Designing a minibinder against a MaoC-like protein

The target is a MaoC-like domain-containing protein from Methylobacterium, and the sequence shown may be just one domain of it.

Target sequence: MTRDDLYFDDVAVGSEFVSGERLVTERDLTSFAEISGDHHPIHVDPDFAARSVFGQRILHGPFGIAVVLGLFGQFRSFAAAAVALTDIQDWRFRAPIFVGDQLTLRMRIGAKSAGKSGRHGIVQRDMSLVKQDGTVAQDGRMGLLMACRAAPPEV

Starting binder, 66 residues: DSEFDLIDKGTKGDQTVEFWKEKETGERNLFYSYSSSKKYGYDYYLYFSDISDEFYEQAYKWIHAN

The site takes in the target's Pro41, Ile42, Phe48 and Arg51, in helices, and its His40, Ser52 to Phe54, Ile58 and Trp91 to Pro96, in loops. The binder meets it with a sheet and a helix. All structures here are computed, and every effect on binding is a prediction drawn from the modelled interface, with nothing measured.

What happens when the starting binder takes Q15H, R28I and S49Q? Its Gln15 rests on the target's Phe48 and Ser52, while Arg28 has no steady contact. Its Ser49 hydrogen-bonds to the target's Arg92 and pairs backbones with Phe93.

The predicted effect is positive, making this the best design so far. His15 keeps the same partners, Ile28 stays clear, and Gln49 lies against the target's Arg92 with the backbone pairing intact. A longer side chain may cover the arginine better, but no edit can be credited alone.

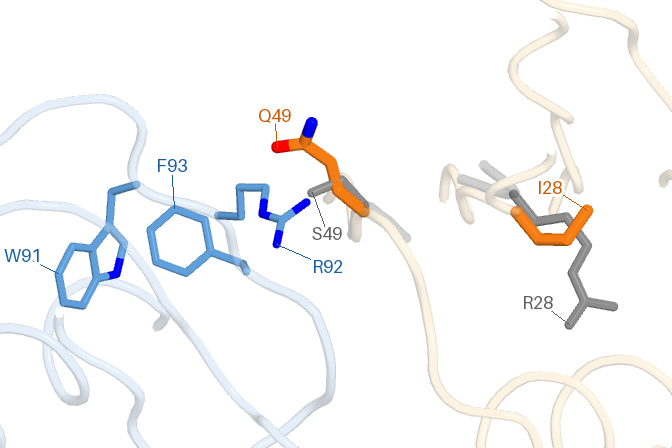
S49Q and R28I near the target's Trp91, Arg92 and Phe93, with old side chains gray, new ones orange and target residues blue. Dashes in these pictures mark polar contacts in a single prediction; the text goes by what most predictions agree on, which may be fewer bonds.

How does that design respond to E27L, Q49M and F55Y? The binder's Glu27 grazes the target's Arg92, Gln49 lies against the same arginine, and Phe55 sits on the target's Phe54, Ala95 and Pro96.

The predicted loss is large, and the edits are dropped. No reliable pose emerges to explain it, though a hydroxyl at position 55 might fit poorly among nonpolar neighbors.

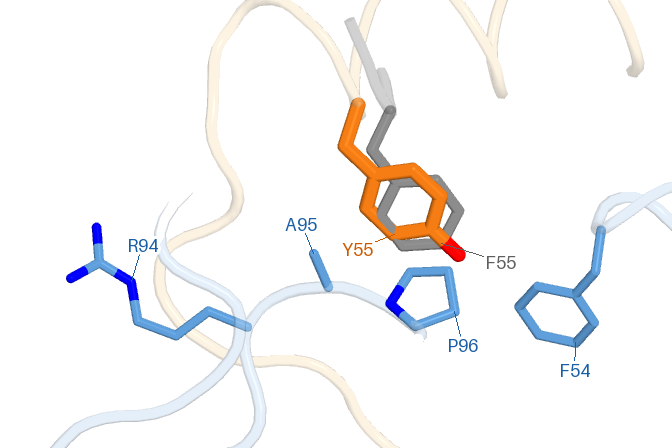
F55Y beside the target's Phe54, Arg94, Ala95 and Pro96.

What about F48Y with F55A? Both binder phenylalanines touch the target's Phe54, Ala95 and Pro96, and the one at 48 also reaches Phe93 and Arg94.

This design scores below the best so far. Tyr48 keeps those partners, but Ala55 makes no steady contact, and the binder's Asp50 loses its backbone hydrogen bond to the target's Arg94. Removing a ring probably leaves the nonpolar patch partly uncovered.

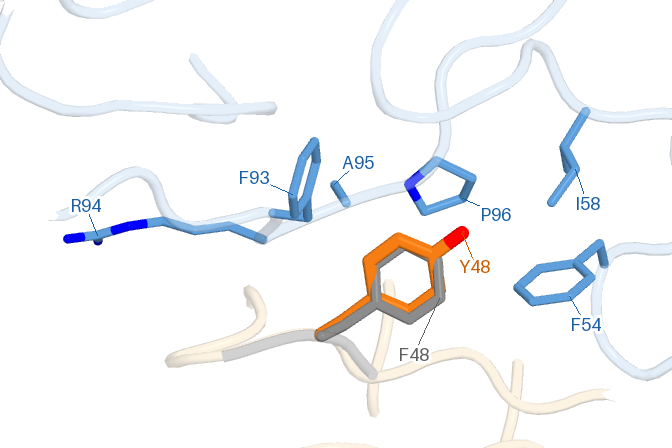
F48Y among the target's Phe54, Ile58 and Phe93 to Pro96.

Where do H15Q, Y40E and D50G lead? The binder's His15 touches the target's Phe48 and Ser52, and its Tyr40 touches Pro41. Its Asp50 holds the target's Arg94 through packing, a salt bridge and a backbone hydrogen bond.

The prediction is essentially unchanged, so the edits are not kept. Gln15 has the same partners, Glu40 has none, and Gly50 only brushes the target's Arg94. The binder's Glu27 now forms a salt bridge with that arginine, and its Tyr44 gains the target's Asp38 and His43, which may compensate.

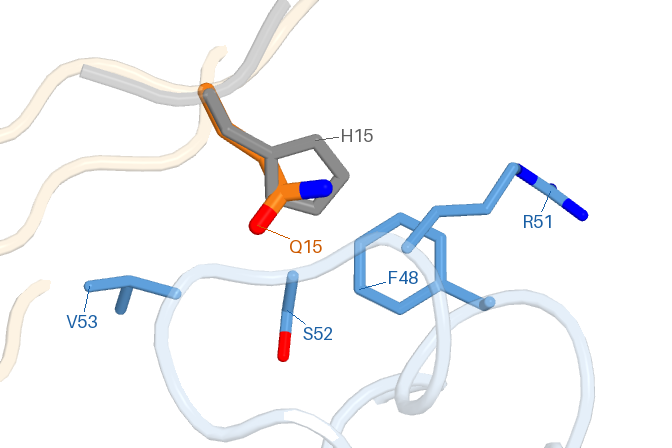
H15Q beside the target's Phe48, Arg51, Ser52 and Val53.

Suppose the edits are K39S, D50Q and Q58V instead? The binder's Lys39 and Asp50 form salt bridges with the target's Asp45 and Arg94 respectively, and its Gln58 hydrogen-bonds to the backbone of Val53 and Phe54.

Here the predicted effect is negative. Both bridges go, although Gln50 keeps the backbone bond. Val58, whose side chain cannot hydrogen-bond, hardly reaches the target's Val53, and the binder's Trp62 loses its bond to the Arg51 backbone. These polar losses together are the likely cost.

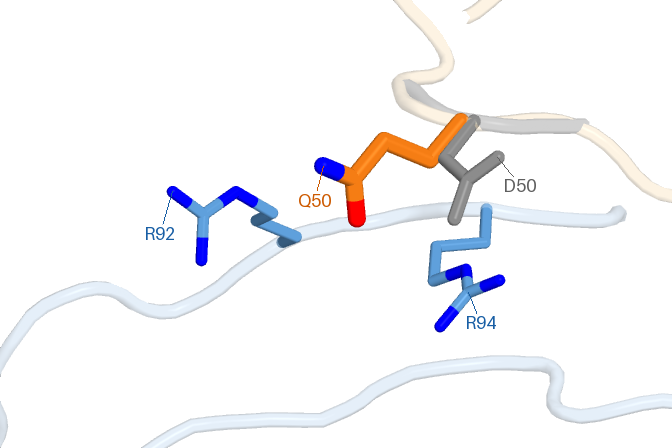
D50Q near the target's Arg92 and Arg94.

How do Y40D, Q49E and D50G fare together? The binder's Tyr40 leans on the target's Pro41, Gln49 on Arg92, and Asp50 on Arg94.

They bring a predicted loss. Asp40 has no steady partner and Gly50 nearly loses the target's Arg94, while Glu49 gains a salt bridge to Arg92 and a backbone bond to Arg94. D50G appeared earlier without an overall loss, so the contacts leave the cause unclear, but a new salt bridge evidently guarantees nothing.

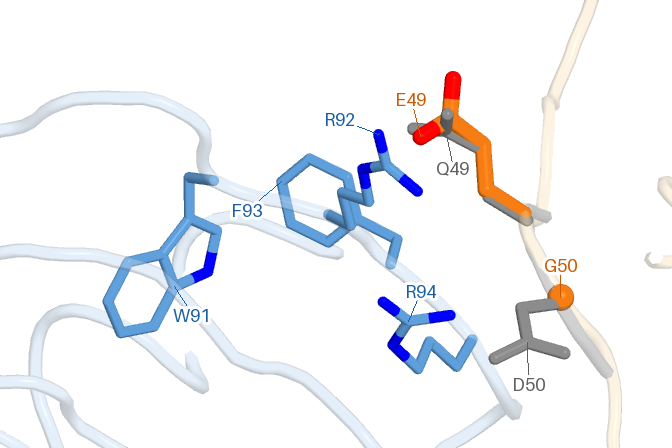
Q49E and D50G along the target's Trp91 to Arg94.

What follows from E3D, Y44F and Y47K? The binder's Glu3 has no steady contact, and its Tyr47 just skims the target's Phe93. Its Tyr44 lies on the target's His40 and Ile42 and hydrogen-bonds to His43.

The design scores above the best so far and takes its place. Asp3 and Lys47 are as uninvolved as their predecessors, while Phe44 keeps the packing without the hydrogen bond. A plain ring may suit this spot, though either other edit could contribute.

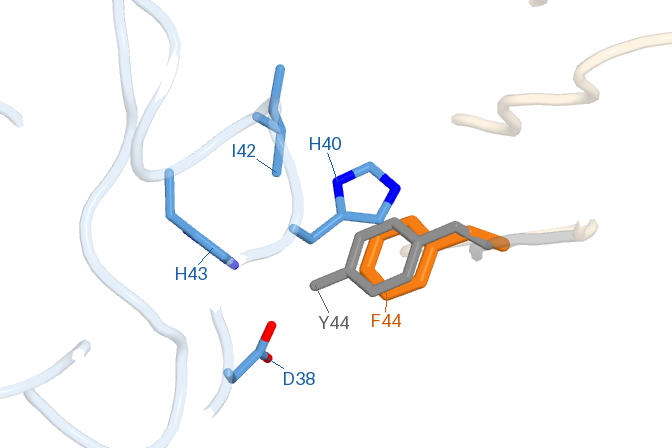
Y44F beside the target's Asp38, His40, Ile42 and His43.

What does D43P do alone? The binder's Asp43 sits in a loop with no lasting target contact.

The predicted effect is neutral, and Asp43 stays. Pro43 makes no contact either, and the loop seems to tolerate its stiffer backbone.

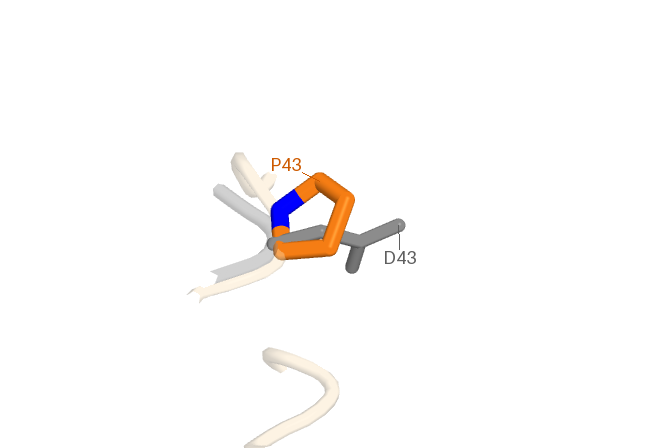
D43P, with no target residue near enough to draw.

How does the pair H15R and F44S compare? The binder's His15 rests on the target's Phe48 and Ser52, and its Phe44 on His40 and Ile42.

It scores below the best design so far. Arg15 hydrogen-bonds to the backbone of the target's Phe48 but comes close to the like-charged Arg51. Ser44 bonds to the target's His40 and loses Ile42. The binder's Tyr32 gains the target's Ser52 and Val53, while Trp62 loses its bond to Arg51. Repulsion and the missing ring are both plausible causes.

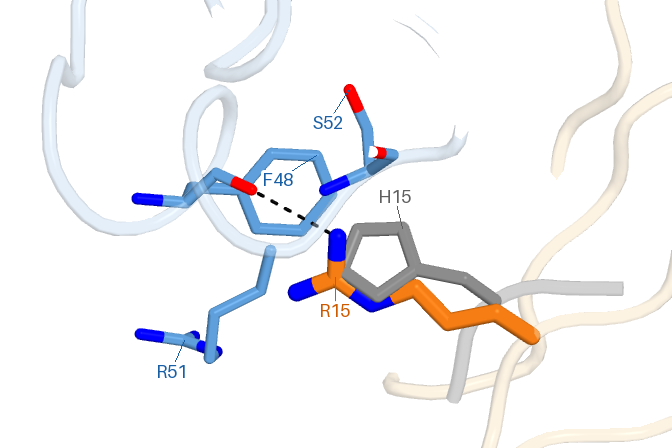
H15R beside the target's Phe48, Arg51 and Ser52.

What does F48Y do by itself? The binder's Phe48 lies against the target's Phe54, Arg94, Ala95 and Pro96.

There is no clear predicted change, so phenylalanine remains. Tyr48 keeps these contacts and adds the target's Phe93. The hydroxyl appears to be tolerated, which points to F55A as the cause of the earlier loss with this edit.

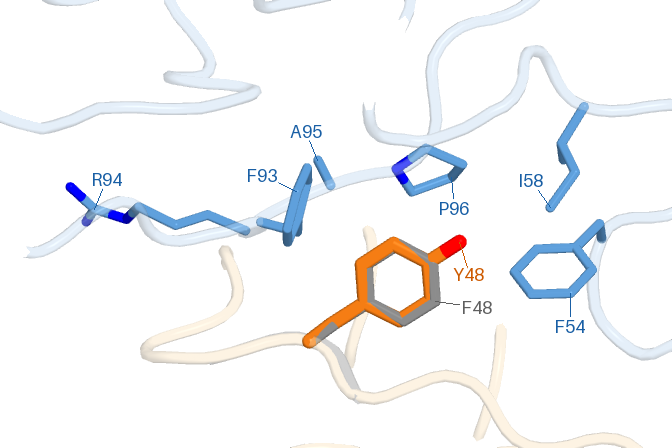
F48Y with the target's Phe54, Ile58 and Phe93 to Pro96.

And V17M with F48L? The binder's Val17 touches the target's Val53, and its Phe48 spans Phe54 and Arg94 to Pro96.

The design falls far below the best so far. Met17 still meets the target's Val53, but Leu48 loses Phe54 and Pro96. The binder's His15 loses its packing and Asp50 its backbone bond, while Tyr42 and Asp43 find new contacts. Leucine is probably too small to span the patch as a ring does.

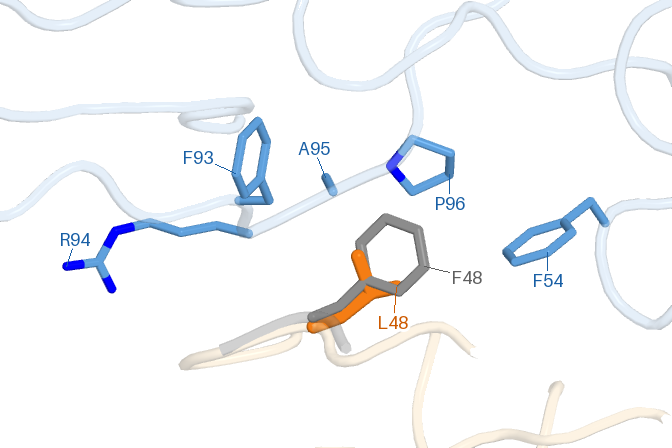
F48L beside the target's Phe54 and Phe93 to Pro96.

What comes of F48I, F55K and A59E? The binder's Phe48 and Phe55 share the target's Phe54, Ala95 and Pro96, and its Ala59 only just reaches Val53.

The predicted effect is strongly negative, and the binder has no dependable pose. Removing both rings and putting charges beside a nonpolar surface is a likely reason, though the edits cannot be separated.

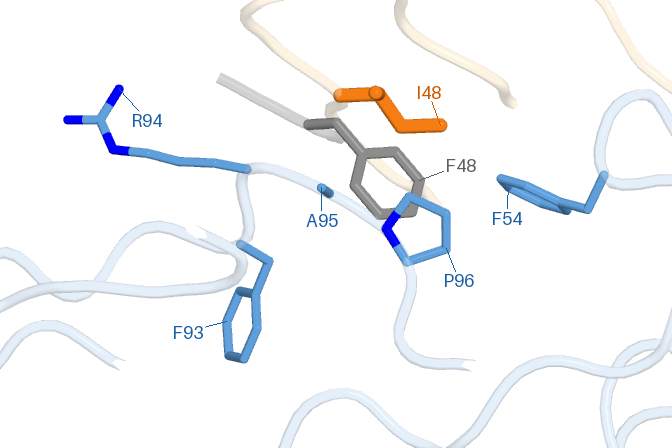
F48I beside the target's Phe54 and Phe93 to Pro96.

How do Y32F, F44M and E54Y turn out? The binder's Tyr32 rests on the target's Phe54 and its Phe44 on His40 and Ile42, while its Glu54 lies near the like-charged Asp133.

The result is a predicted loss. Phe32 adds the target's Ile42 and Ser52, Met44 adds Phe48, and Tyr54 removes the charge clash without making a steady contact. However, the binder's Gln58 loses its bond to the target's Val53 backbone, which may outweigh the extra packing.

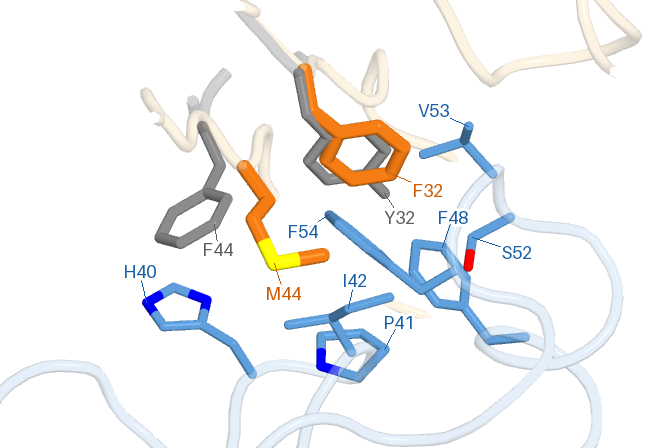
Y32F and F44M among the target's His40 to Ile42, Phe48 and Ser52 to Phe54.

What is the effect of H15L, S52D and Q58E? The binder's His15 touches the target's Phe48 and Ser52, and its own Ser52 grazes the target's Arg94 and Thr135. Its Gln58 bonds to the backbone of the target's Val53 and Phe54.

A large predicted loss follows. Leu15 keeps its packing and adds the target's Arg51, Asp52 only skims Thr135, and Glu58 loses contact. The binder's Asp50 also loses its backbone bond. Glutamate cannot donate hydrogen bonds as glutamine does, which may explain part of the drop.

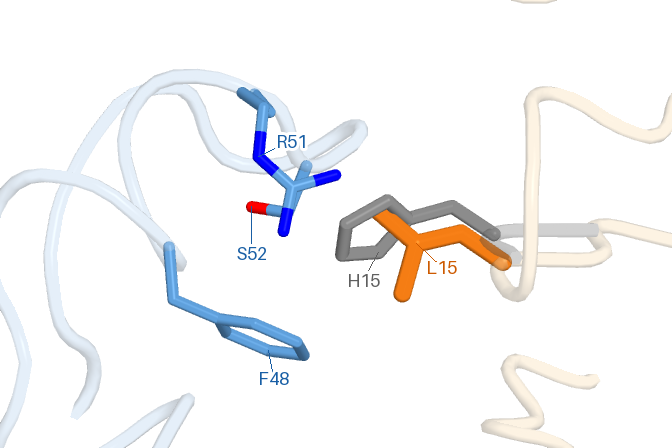
H15L beside the target's Phe48, Arg51 and Ser52.

What if H15R comes with L46F and K47I? The binder's His15 lies on the target's Phe48 and Ser52, Leu46 lies on Phe54, and Lys47 brushes Phe93.

This combination scores below the best design so far. Arg15 bonds to the backbone of the target's Phe48 and Arg51, Phe46 leaves Phe54 for His40, Ile42 and Ile58, and Ile47 changes little. Again the binder's Tyr32 gains contacts and Trp62 loses its bond to the target's Arg51. Both designs with Arg15 lose ground, casting suspicion on it, though uncovering the target's Phe54 may also matter.

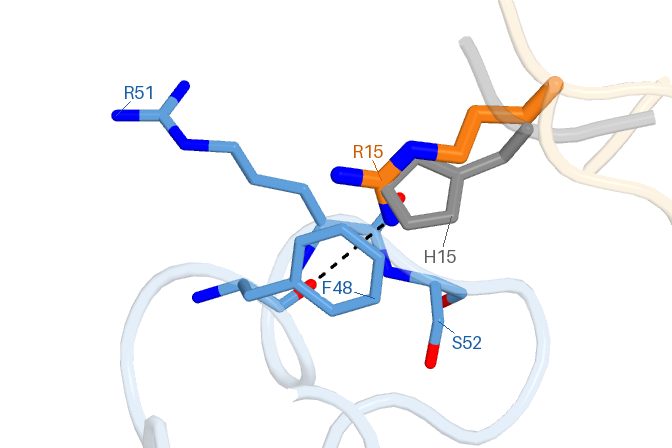
H15R near the target's Phe48, Arg51 and Ser52.

What does Y40D do on its own? In the best design so far, the binder's Tyr40 no longer has a steady target contact.

It brings a predicted gain and is carried forward. Asp40 has no partner either, but the binder's Tyr32 now lies on the target's Ser52 and Val53 and bonds to the Val53 backbone. The binder's His15, Val17 and Trp62 lose contacts. The benefit seems indirect, and it suggests that Y40D was not behind the earlier loss with Q49E and D50G.

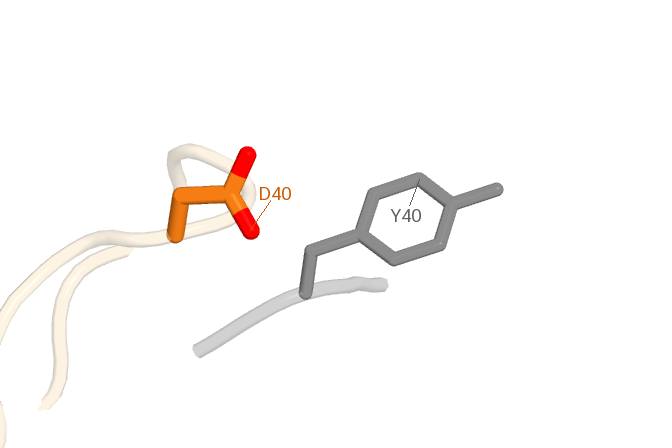
Y40D with the old binder laid onto the new pose and no target residue near enough to draw.

How do K61D and N66D affect this design? Neither the binder's Lys61, in the helix, nor its terminal Asn66 touches the target steadily.

The predicted effect is positive, and both edits are kept. The aspartates also stay clear, while the binder's Tyr42 gains a backbone hydrogen bond to the target's His40. Added negative charge might suit a site with several arginines, but direct contacts do not explain the gain.

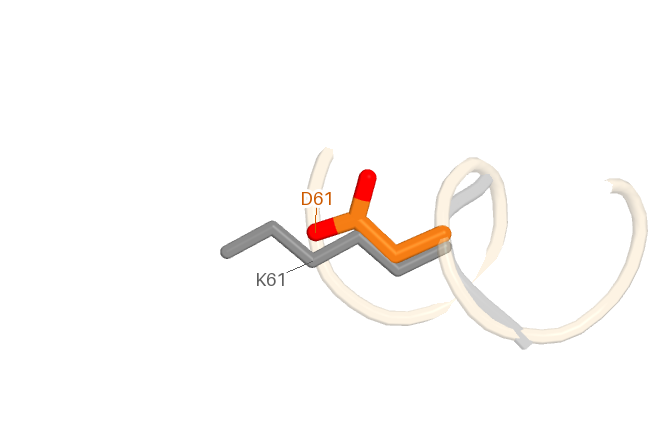
K61D, with no target residue within drawing range.

What happens with H15W and W62I? The binder's His15 now only grazes the target's Arg51 and Ser52, and its Trp62 covers Ser52 and Val53.

The design scores far below the best so far. Trp15 spreads over the target's Ile42, Phe48 and Ser52 to Phe54, while Ile62 keeps only Val53. The binder's Tyr32 loses the target's Ser52 and its bond to Val53, and Phe44 trades Phe48 for Ile42. The bulky new ring may displace its neighbors, and losing Trp62 may add to the cost.

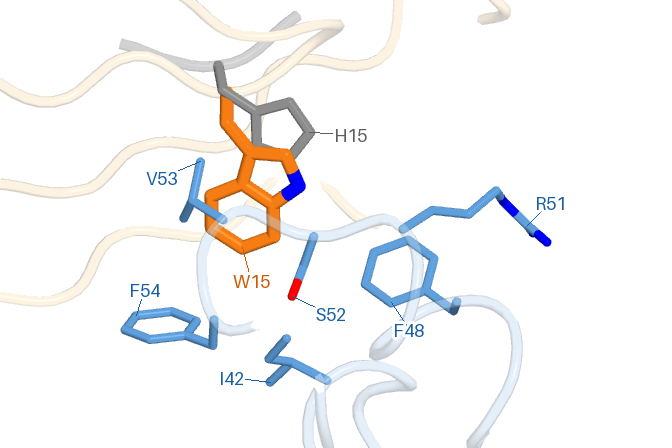
H15W among the target's Ile42, Phe48 and Arg51 to Phe54.

What do F44Y and Q49V do? The binder's Phe44 touches the target's His40 and Phe48, and its Gln49 lies on Arg92 while pairing backbones with Phe93.

The predicted loss is large. Val49 keeps both interactions, but Tyr44 holds only the target's His40. The binder's Tyr32 loses the target's Ser52 and Val53 as His15 and Val17 regain contacts. This fits a preference for phenylalanine at 44, though valine may share the blame.

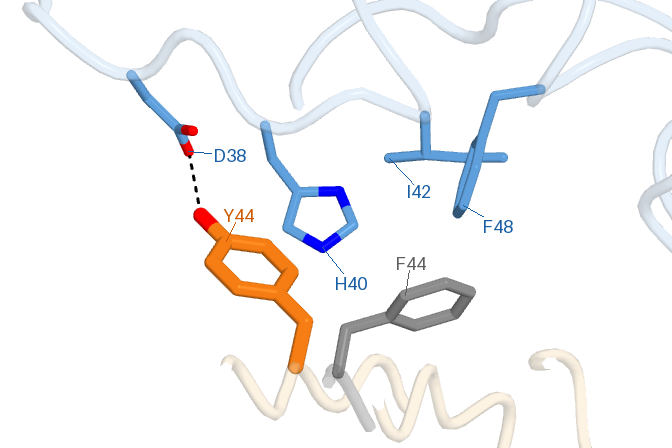
F44Y beside the target's Asp38, His40, Ile42 and Phe48.

The best design overall is therefore the one completed by K61D and N66D, which also carries E3D, Q15H, R28I, Y40D, Y44F, Y47K and S49Q. It scores far above the start, with a confidently predicted interface.

Final sequence: DSDFDLIDKGTKGDHTVEFWKEKETGEINLFYSYSSSKKDGYDFYLKFQDISDEFYEQAYDWIHAD

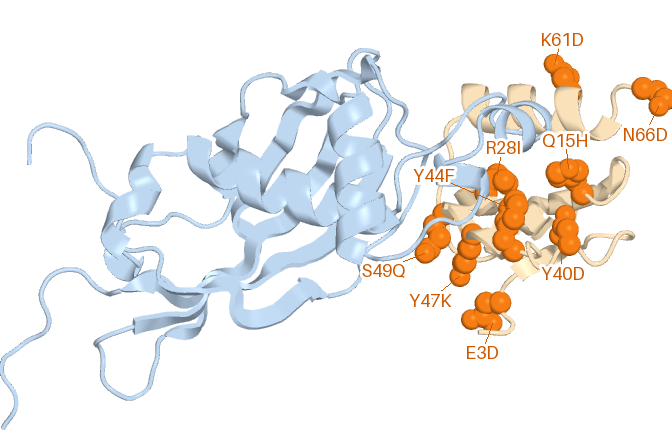
The final complex, with the target pale blue, the binder pale orange and side chains that differ from the start as orange spheres.

The predictions favor aromatic cover for the target's Phe54, Ala95 and Pro96, from phenylalanine or tyrosine at binder position 48 and phenylalanine at 55, with Leu46 also against Phe54. Along the neighboring stretch, they favor the binder's Gln49 pairing backbones with the target's Phe93, flanked by salt bridges from Glu27 to Arg92 and from Asp50 to Arg94, though the latter appears replaceable.

At the target's Ser52 and Val53, the favored arrangement has the binder's Tyr32 and Gln58 hydrogen-bonding to the Val53 backbone and Trp62 packing alongside. The binder's Tyr34, Tyr42 and Phe44 supply rings for the target's His40, Pro41 and Phe48. Aspartate is favored off the interface at binder position 40, and at 61 and 66 as a pair.

The predictions argue against smaller or charged replacements for the binder's rings at 48 and 55, against losing the hydrogen-bond donor at 58, and against arginine or tryptophan at 15. Most of these warnings come from combined edits and remain inferences, but they repeatedly show that extra contacts at one position need not improve the predicted interface as a whole.